The target is an ArsR family transcriptional regulator from Gluconacetobacter, and the binder is a nanobody; both are numbered sequentially along the chains shown.

Target sequence: MARVECGYAHPDEETVSLEAIFHALSDPYRLRIVRALAASAVPMNCGDLSFGRPKSSMSHHFRILRASGVLHTASQGVEHMNSLRREMLDRRFPGLMAAVLGEIGHSATTEASARPLTPA

Starting binder sequence: QVQLVESGGGLVQAGGSLRLSCAASGITEELFLRAWYRQDPGKQRALVARISYNGYTYYDDSVKGRFTISRDNAKNTVHLQMNSLKPEDTAVYYCNAVGEESFRSYWGQGTQVTVSS

In silico complex, binder last:
Amino acid sequence: MARVECGYAHPDEETVSLEAIFHALSDPYRLRIVRALAASAVPMNCGDLSFGRPKSSMSHHFRILRASGVLHTASQGVEHMNSLRREMLDRRFPGLMAAVLGEIGHSATTEASARPLTPA
Amino acid sequence: QVQLVESGGGLVQAGGSLRLSCAASGITEELFLRAWYRQDPGKQRALVARISYNGYTYYDDSVKGRFTISRDNAKNTVHLQMNSLKPEDTAVYYCNAVGEESFRSYWGQGTQVTVSS
Repeated sequence: MARVECGYAHPDEETVSLEAIFHALSDPYRLRIVRALAASAVPMNCGDLSFGRPKSSMSHHFRILRASGVLHTASQGVEHMNSLRREMLDRRFPGLMAAVLGEIGHSATTEASARPLTPA
Repeated sequence: QVQLVESGGGLVQAGGSLRLSCAASGITEELFLRAWYRQDPGKQRALVARISYNGYTYYDDSVKGRFTISRDNAKNTVHLQMNSLKPEDTAVYYCNAVGEESFRSYWGQGTQVTVSS
């Protein structure tokens, strides 16, 4: 059963399938969301992921991405913030997300990952 | 080709202020994410602040309340107002932009900020 986080259900890692990921990524808008999130060092709210689309059409796409295991949505204050489940995807399917995102465009290389400025 | 040029760095006493600017030129696509990163010696660049095209901002916890990021989309310029500076803020600061069509990151050359006690 998928785990619930702040009103959103996300599948357990062991239930994520390659077939579901390919289905989720087979849409131009969903790929654009994934590419934007990969290029962002921090989570993004839904408004910044609209790319001009009506809000009414967006929830369908986010639901598909969450159900596949690609997208994580969590509340941060009053905002709902979206991120890739990148570490899990890389662990379960080594090389998959790198191939989807970066080898072709040379934009997958990043030294600028999100981290605290000062160590805890 | 997109080029980013930082300005406004320098030496300042603790408690002082600096305003960093980043102008974009050669723009071939909308720059939907703009950011400031910093690099400490021997470490990877770390995100300091980000602003989206729609104006949504993110700040690292250590700079909240002291730094303000803003963008002028008409001039393709991003600013970082750095107030109440501390010696710990000393670093090379880099501006960053992400293209809306390519999702490429573009980087400036960096500007040194030095905060003396």

The structures are modelled, and every effect on binding described here rests on a computed interface score, not on an experiment.

## Positions 32, 33 and 104

In the starting design, CDR1 residue F32 packs against target residues A36 and F51, and its neighbor L33 touches target S40. R104, in CDR3, has no steady target contact. What should follow from swapping F to R at position 32, L to K at position 33 and R to K at position 104?

The variant is expected to reduce affinity sharply, and the model finds no placement it can trust. A likely reason is that two charged side chains replace greasy ones, one of them beside A36 and F51. The starting design remains the working design.

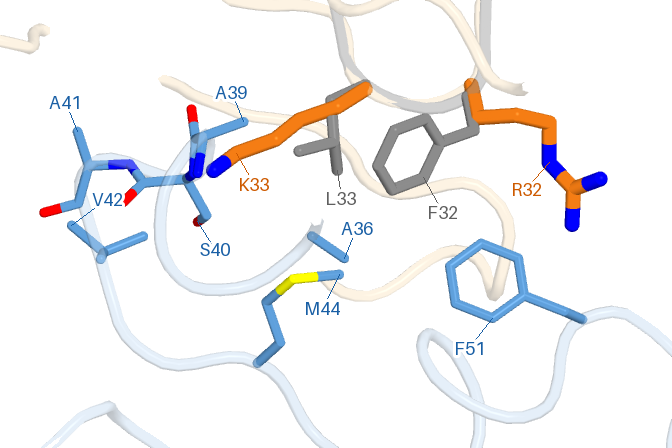
F to R at position 32 and L to K at position 33, laid onto the earlier design's pose, with old side chains gray, new ones orange and target residues, including A36, S40 and F51, blue. These views use one predicted model apiece and draw its polar contacts as dashes; only those that persist from model to model count as bonds in the text.

## Positions 54 and 103

N54 in CDR2 hydrogen-bonds to target D48 and to the backbone of target G47. F103 in CDR3 lies against target R32, R35 and A36. Would N to P at position 54, together with F to Y at position 103, improve on that?

This pair is expected to hurt badly, again without a reliable pose. Proline's side chain cannot hydrogen-bond, which may be part of the problem. The working design stays unchanged.

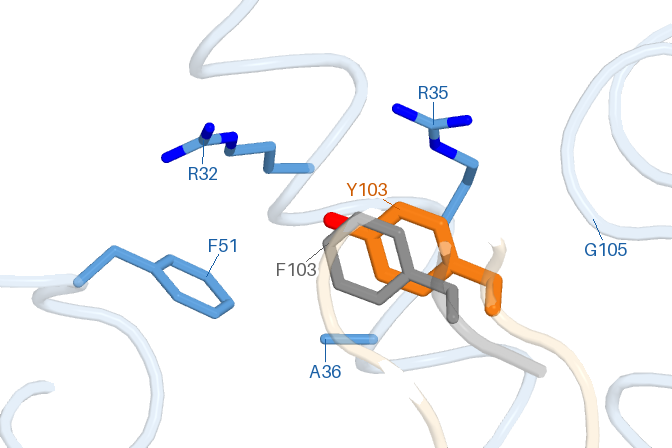
F to Y at position 103, near target R32, R35, A36 and F51.

## Positions 50, 52 and 103

Two CDR2 residues come into play here. R50 hydrogen-bonds to target S40 and the backbone of V42, while S52 hydrogen-bonds to target D48. What happens with R to W at position 50, S to F at position 52 and F to E at position 103, where the phenylalanine covers R32, R35 and A36?

A large loss of affinity is expected, and no dependable pose emerges. Phenylalanine at position 52 cannot replace the hydrogen bond to D48, a plausible contributor. Note that E103 brings a negative charge towards two target arginines, yet that is not enough to rescue the variant. Nothing is carried forward.

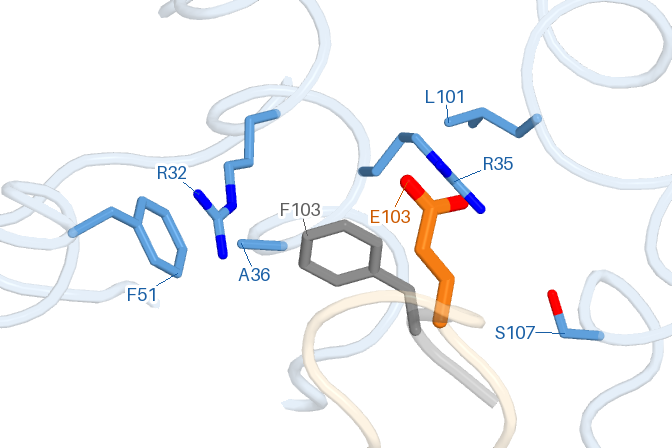
F to E at position 103, laid onto the earlier design's pose, near target R32, R35, A36 and F51.

## Positions 33, 101 and 104

L33 touches target S40, E101 in CDR3 forms a salt bridge with target R32, and R104 makes no steady contact. Can the interface absorb L to V at position 33, E to Y at position 101 and R to V at position 104?

The variant is expected to hurt, and by a wide margin; its pose cannot be trusted. Tyrosine carries no negative charge to pair with R32, which probably matters, though the three swaps cannot be separated. The working design is still the starting one.

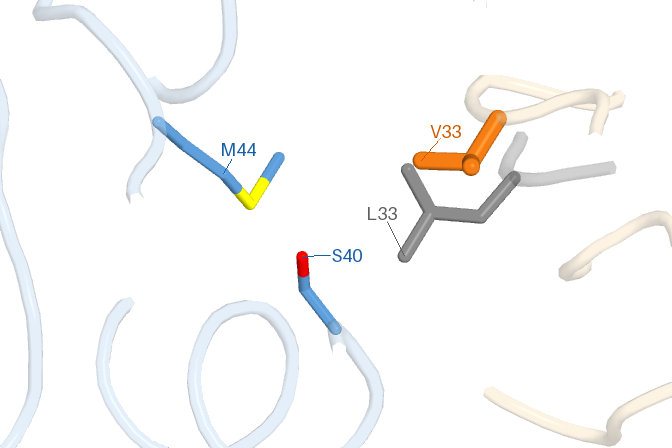
L to V at position 33, near target S40 and M44.

## Positions 32 and 56

F32 rests on target A36 and F51. Y56, in CDR2, reaches target N45, E79 and M81. How does the design fare with F to N at position 32 and Y to S at position 56?

Affinity is expected to drop steeply, with no trustworthy pose. Polar asparagine seems a poor match for the greasy surface that F32 covers. Both swaps are dropped.

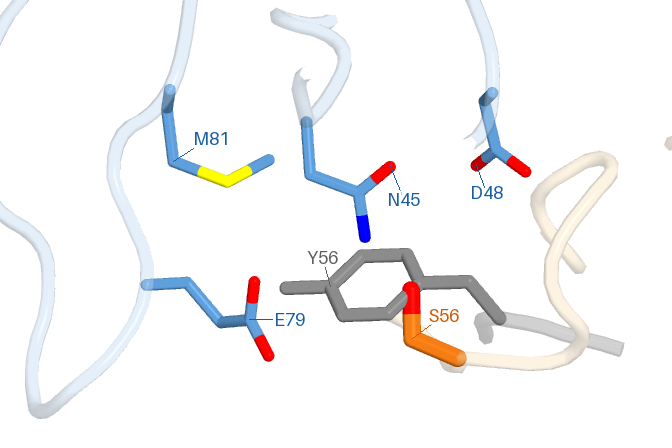
Y to S at position 56, laid onto the earlier design's pose, near target N45, D48, E79 and M81.

## Positions 52, 54 and 103

S52 bonds to target D48, N54 to D48 and the backbone of G47, and F103 packs on R32, R35 and A36. What if S becomes T at position 52, N becomes R at position 54 and F becomes L at position 103?

The trio is expected to reduce affinity greatly. This time the pose is readable: T52 keeps the contacts of S52, R54 touches G47 and D48 without hydrogen bonds, and L103 no longer reaches R32. Framework contacts with target R115 also disappear. Leucine lacks the flat aromatic ring of phenylalanine, which may weaken the CDR3 contact. The working design does not change.

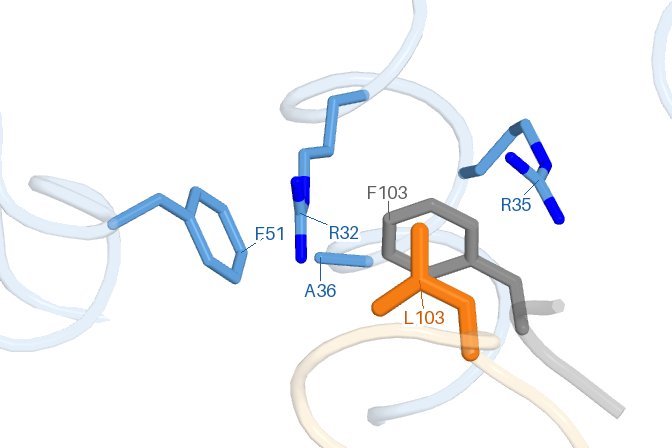
F to L at position 103, near target R32, R35, A36 and F51.

## Positions 52 and 56

Here S to T at position 52 returns, now beside Y to N at position 56. The serine bonds to target D48; the tyrosine packs on target N45, E79 and M81. Is this pairing any different?

It is: the variant is expected to enhance affinity, and it becomes the working design, carrying T52 and N56 forward. T52 holds its bond to D48, and N56 gives up the tyrosine's contacts for a hydrogen bond to D48 of its own. The gain may come from that added polar contact with a charged residue. It comes even though the pose shifts and some framework contacts are lost.

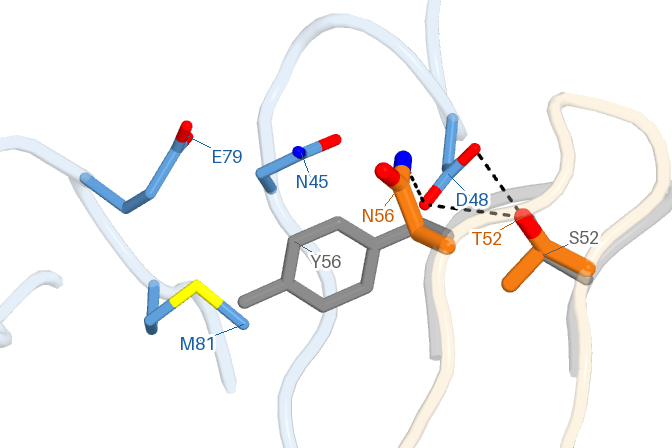
Y to N at position 56 and S to T at position 52, near target N45, D48, E79 and M81.

## Positions 98 and 103

V98 in CDR3 packs on target A39, and F103 on R32, R35 and A36. Should V to R at position 98 and F to Q at position 103 do better?

They are expected to hurt severely, and the pose is lost. Swapping two greasy side chains for polar ones likely costs contact with the alanines. T52 and N56 stay; these two swaps do not.

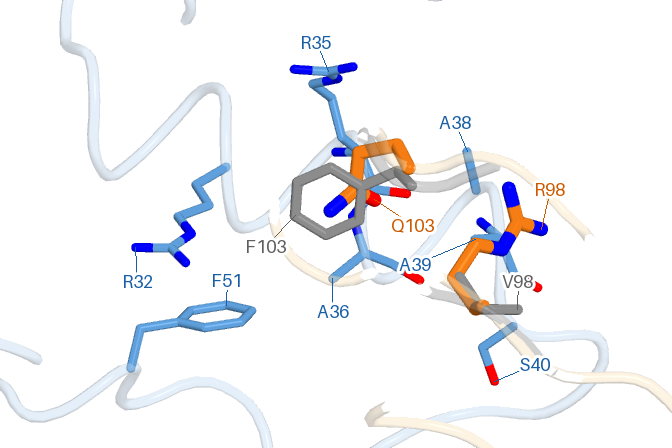
F to Q at position 103 and V to R at position 98, laid onto the earlier design's pose, near target R32, R35, A36 and A39.

## Positions 32, 56 and 98

In the shifted pose F32 touches only target A36, N56 bonds to D48, and V98 packs on A39. What is the effect of F to L at position 32, N to P at position 56 and V to W at position 98?

A marked fall in affinity is expected. Some contacts actually grow: L32 reaches R32, A36 and F51, W98 adds R35, and R50 forms a salt bridge with D48. But P56 only packs on G47 and D48, and T52 loses its hydrogen bond to D48. Losing those two polar contacts may outweigh the gains. The working design holds.

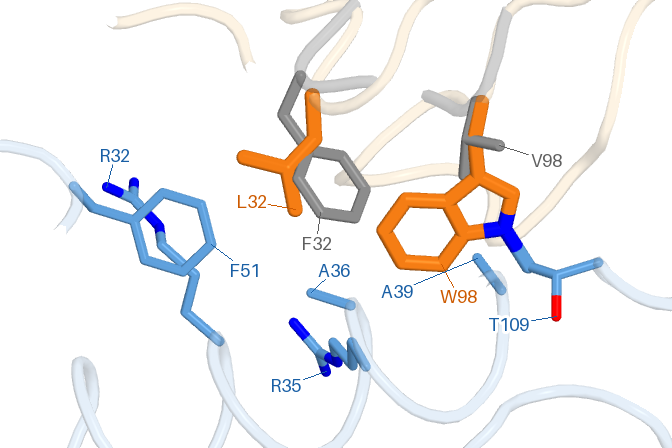
F to L at position 32 and V to W at position 98, with the old binder laid onto the new pose, near target R32, R35, A36, A39 and F51.

## Positions 32, 33 and 54

F32 touches target A36, L33 touches S40, and N54 hydrogen-bonds to D48 and the backbone of G47. Leucine at position 32 and arginine at position 54 have each appeared in an earlier losing variant. What do they do together, as F to L at position 32, L to F at position 33 and N to R at position 54?

This variant is expected to help, and all three swaps join the working design. L32 now packs on A36, M44 and F51, F33 covers A39 and S40, and R54 keeps the bond to the G47 backbone while packing on D48. Broader greasy contact from CDR1 is a reasonable explanation, but no single swap can claim the credit.

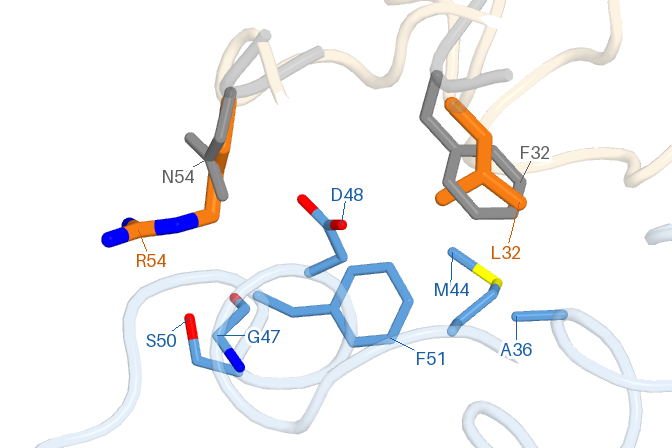
F to L at position 32 and N to R at position 54, near target A36, M44, G47, D48 and F51.

## Positions 33, 50 and 53

F33 packs on target A39 and S40. R50 bonds to S40 and the backbones of V42 and P43, and Y53 in CDR2 bonds to the backbones of D48 and F51. Does the design tolerate F to L at position 33, R to E at position 50 and Y to N at position 53?

It is expected to lose affinity, though less drastically than in many earlier trials. L33 no longer reaches A39, E50 keeps S40 but shifts to the backbone of A41, and N53 has no steady contact. The smaller asparagine perhaps cannot span the distance tyrosine does. The working design keeps F33, R50 and Y53.

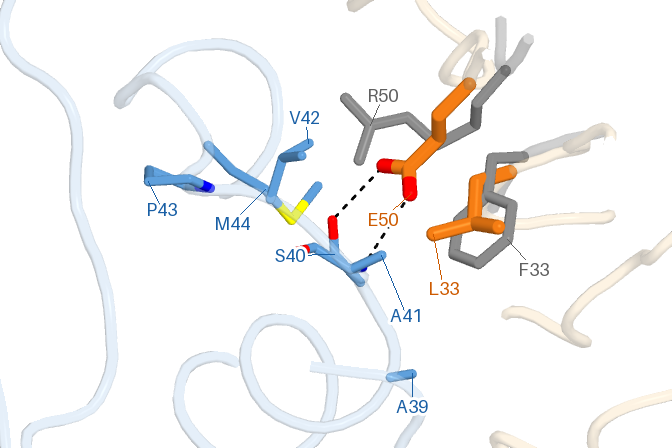
R to E at position 50 and F to L at position 33, near target A39, S40, A41, V42 and P43.

## Positions 54 and 58

R54 bonds to the backbone of target G47 and packs on D48; Y58, also in CDR2, packs on V42. What would R to H at position 54 and Y to T at position 58 change?

Reduced affinity is expected. H54 still touches D48 but loses G47, while T58 stays on V42. Nearby, Y53 loses its contacts with D48 and F51. The shorter histidine may simply reach less of the target. Neither swap is kept.

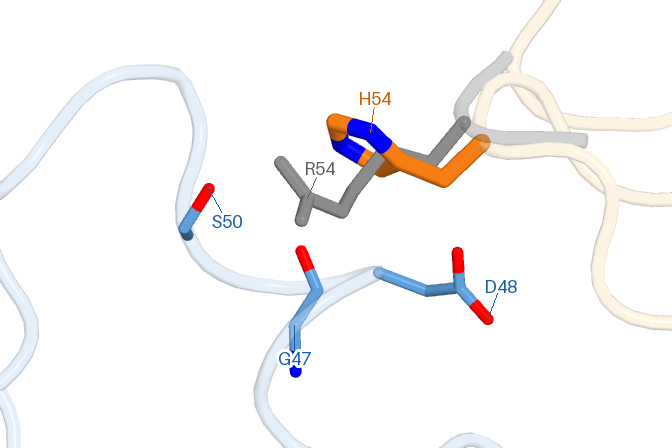
R to H at position 54, near target G47, D48 and S50.

## Positions 32, 33 and 105

L32 packs on target A36, M44 and F51, and F33 on A39 and S40; S105 in CDR3 has no steady contact. What if the first two go back, L to F at position 32 and F to L at position 33, with S to D at position 105 alongside?

The variant is expected to hurt. F32 keeps only A36, L33 keeps only S40, and D105 still touches nothing steadily. The reduced greasy contact fits the result, although D105 leaves some doubt. L32 and F33 remain.

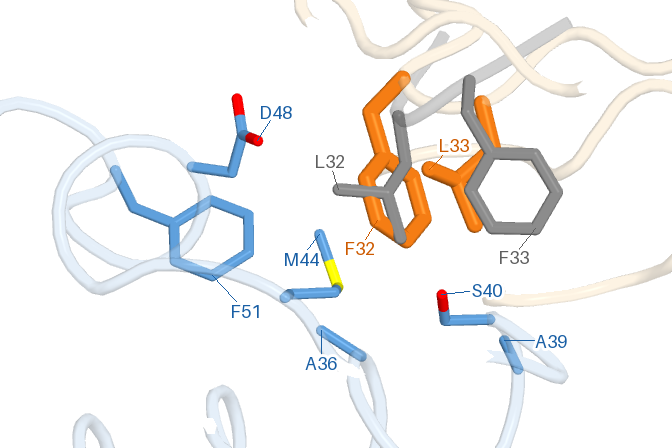
L to F at position 32 and F to L at position 33, near target A36, A39, S40, M44 and F51.

## Positions 52, 53 and 105

T52 bonds to target D48, Y53 to the backbones of D48 and F51, and S105 to nothing steady. Where do T to Y at position 52, Y to N at position 53 and S to F at position 105 lead?

Affinity is expected to fall heavily, and the model cannot settle the pose. The bulk of tyrosine at position 52 may not fit where threonine did. All three are set aside.

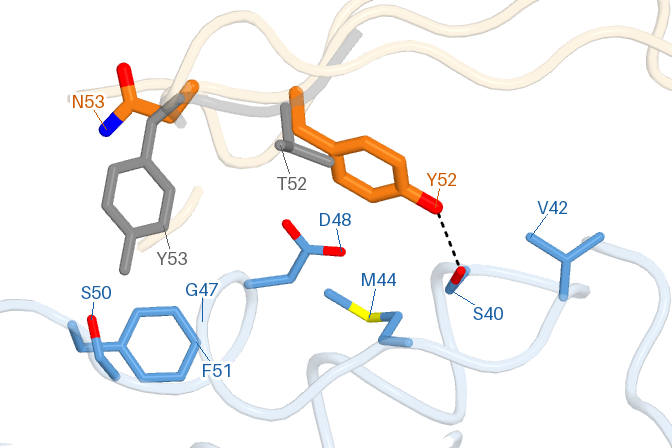
T to Y at position 52 and Y to N at position 53, near target D48, S50 and F51.

## Positions 52 and 58

T52 bonds to target D48 and Y58 packs on V42. Lysine's positive charge looks suited to an aspartate, so do T to K at position 52 and Y to I at position 58 pay off?

The pair is expected to be strongly harmful, with no reliable pose. Opposite charge alone evidently does not secure this position, and the contacts offer no clear cause. T52 and Y58 stay.

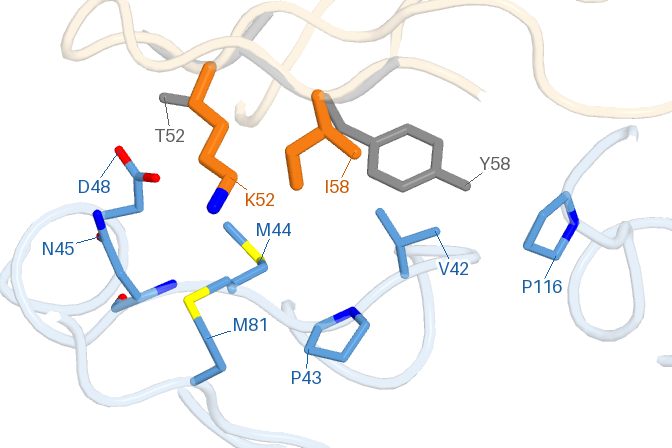
T to K at position 52 and Y to I at position 58, laid onto the earlier design's pose, near target V42, P43 and D48.

## Positions 102 and 103

S102 in CDR3 makes a hydrogen bond through its backbone to target R35, beside F103 on R32, R35 and A36. Can S to T at position 102 and F to W at position 103 improve this corner?

They are expected to reduce affinity considerably. W103 keeps all three contacts, but T102 loses the bond to R35, and E100 no longer packs on F51. Tryptophan's extra bulk may disturb the surrounding fit. The working design is unaltered.

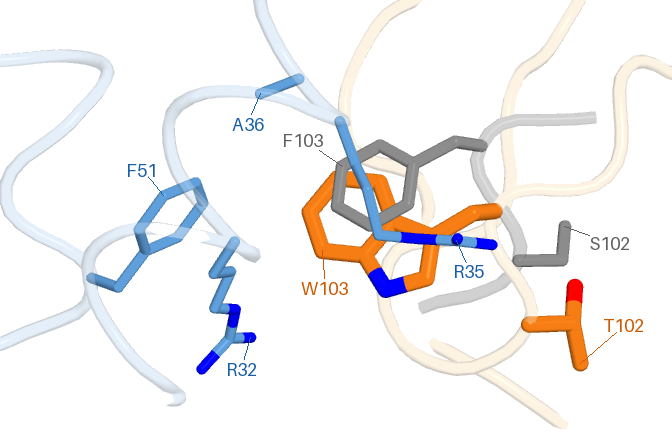
F to W at position 103 and S to T at position 102, near target R32, R35, A36 and F51.

## Positions 58, 103 and 105

Y58 packs on target V42, F103 on R32, R35 and A36, and S105 makes no steady contact. What becomes of the design with Y to F at position 58, F to I at position 103 and S to P at position 105?

It is expected to hurt. F58 stays on V42, I103 loses R32, and P105 touches nothing steadily. Y53 trades its backbone bonds to D48 and F51 for one to S50. Isoleucine has no aromatic ring to lay against R32, a possible factor. None of the swaps is adopted.

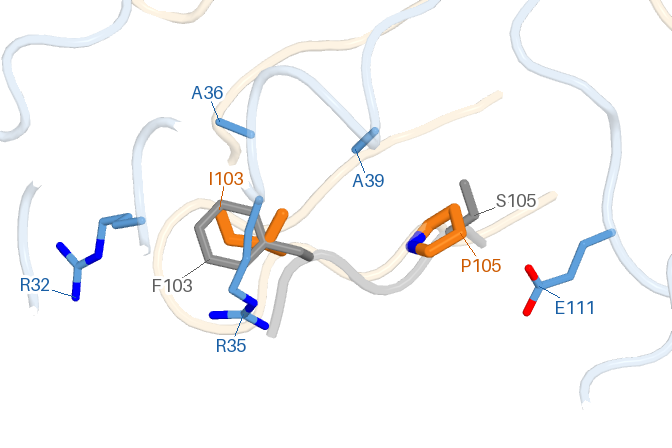
F to I at position 103 and S to P at position 105, near target R32, R35, A36 and A39.

## The resulting design

The best design overall is the one carrying L32, F33, T52, R54 and N56, and it is expected to bind better than the starting design.

Final binder sequence: QVQLVESGGGLVQAGGSLRLSCAASGITEELLFRAWYRQDPGKQRALVARITYRGNTYYDDSVKGRFTISRDNAKNTVHLQMNSLKPEDTAVYYCNAVGEESFRSYWGQGTQVTVSS

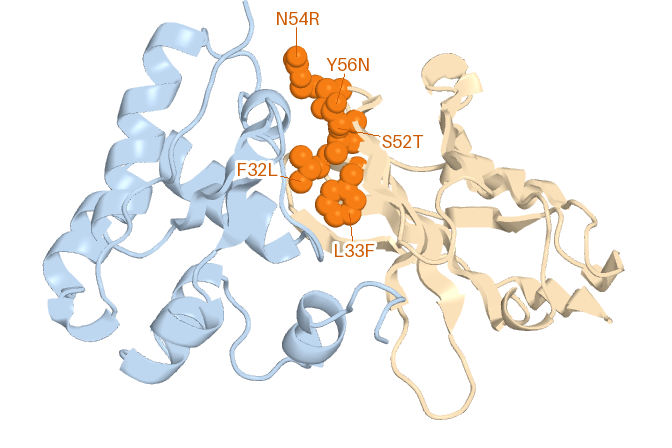
The whole final complex, with the target pale blue, the binder pale orange and the side chains that differ from the start shown as orange spheres.

## What this target wants from a binder

The predictions favor a greasy CDR1 tip: leucine at position 32 against target A36, M44 and F51, and phenylalanine at position 33 against A39 and S40. Charged or polar residues there appear only in losing variants.

In CDR2, they favor polar side chains around target D48 that are matched in size as well as chemistry. Threonine at position 52 and asparagine at position 56 both bond to D48, while R54 and Y53 reach nearby backbone. Bulky or charged replacements at position 52 fare badly, as does proline at position 54 or 56. R50 is worth keeping for its bonds around S40 and V42. Y58 is the cautious choice too, although threonine and phenylalanine there keep the V42 contact.

In CDR3, phenylalanine at position 103 looks hard to replace: Y, E, L, Q, W and I all sit in losing variants. E100, never changed, pairs with target R32, and S102 offers its backbone to R35.

Every variant combines several swaps, so these are leanings for single positions, not proofs. The safest reading is to avoid charge on the greasy CDR1 contacts, preserve the hydrogen bonds around D48, and judge each swap by the company it keeps.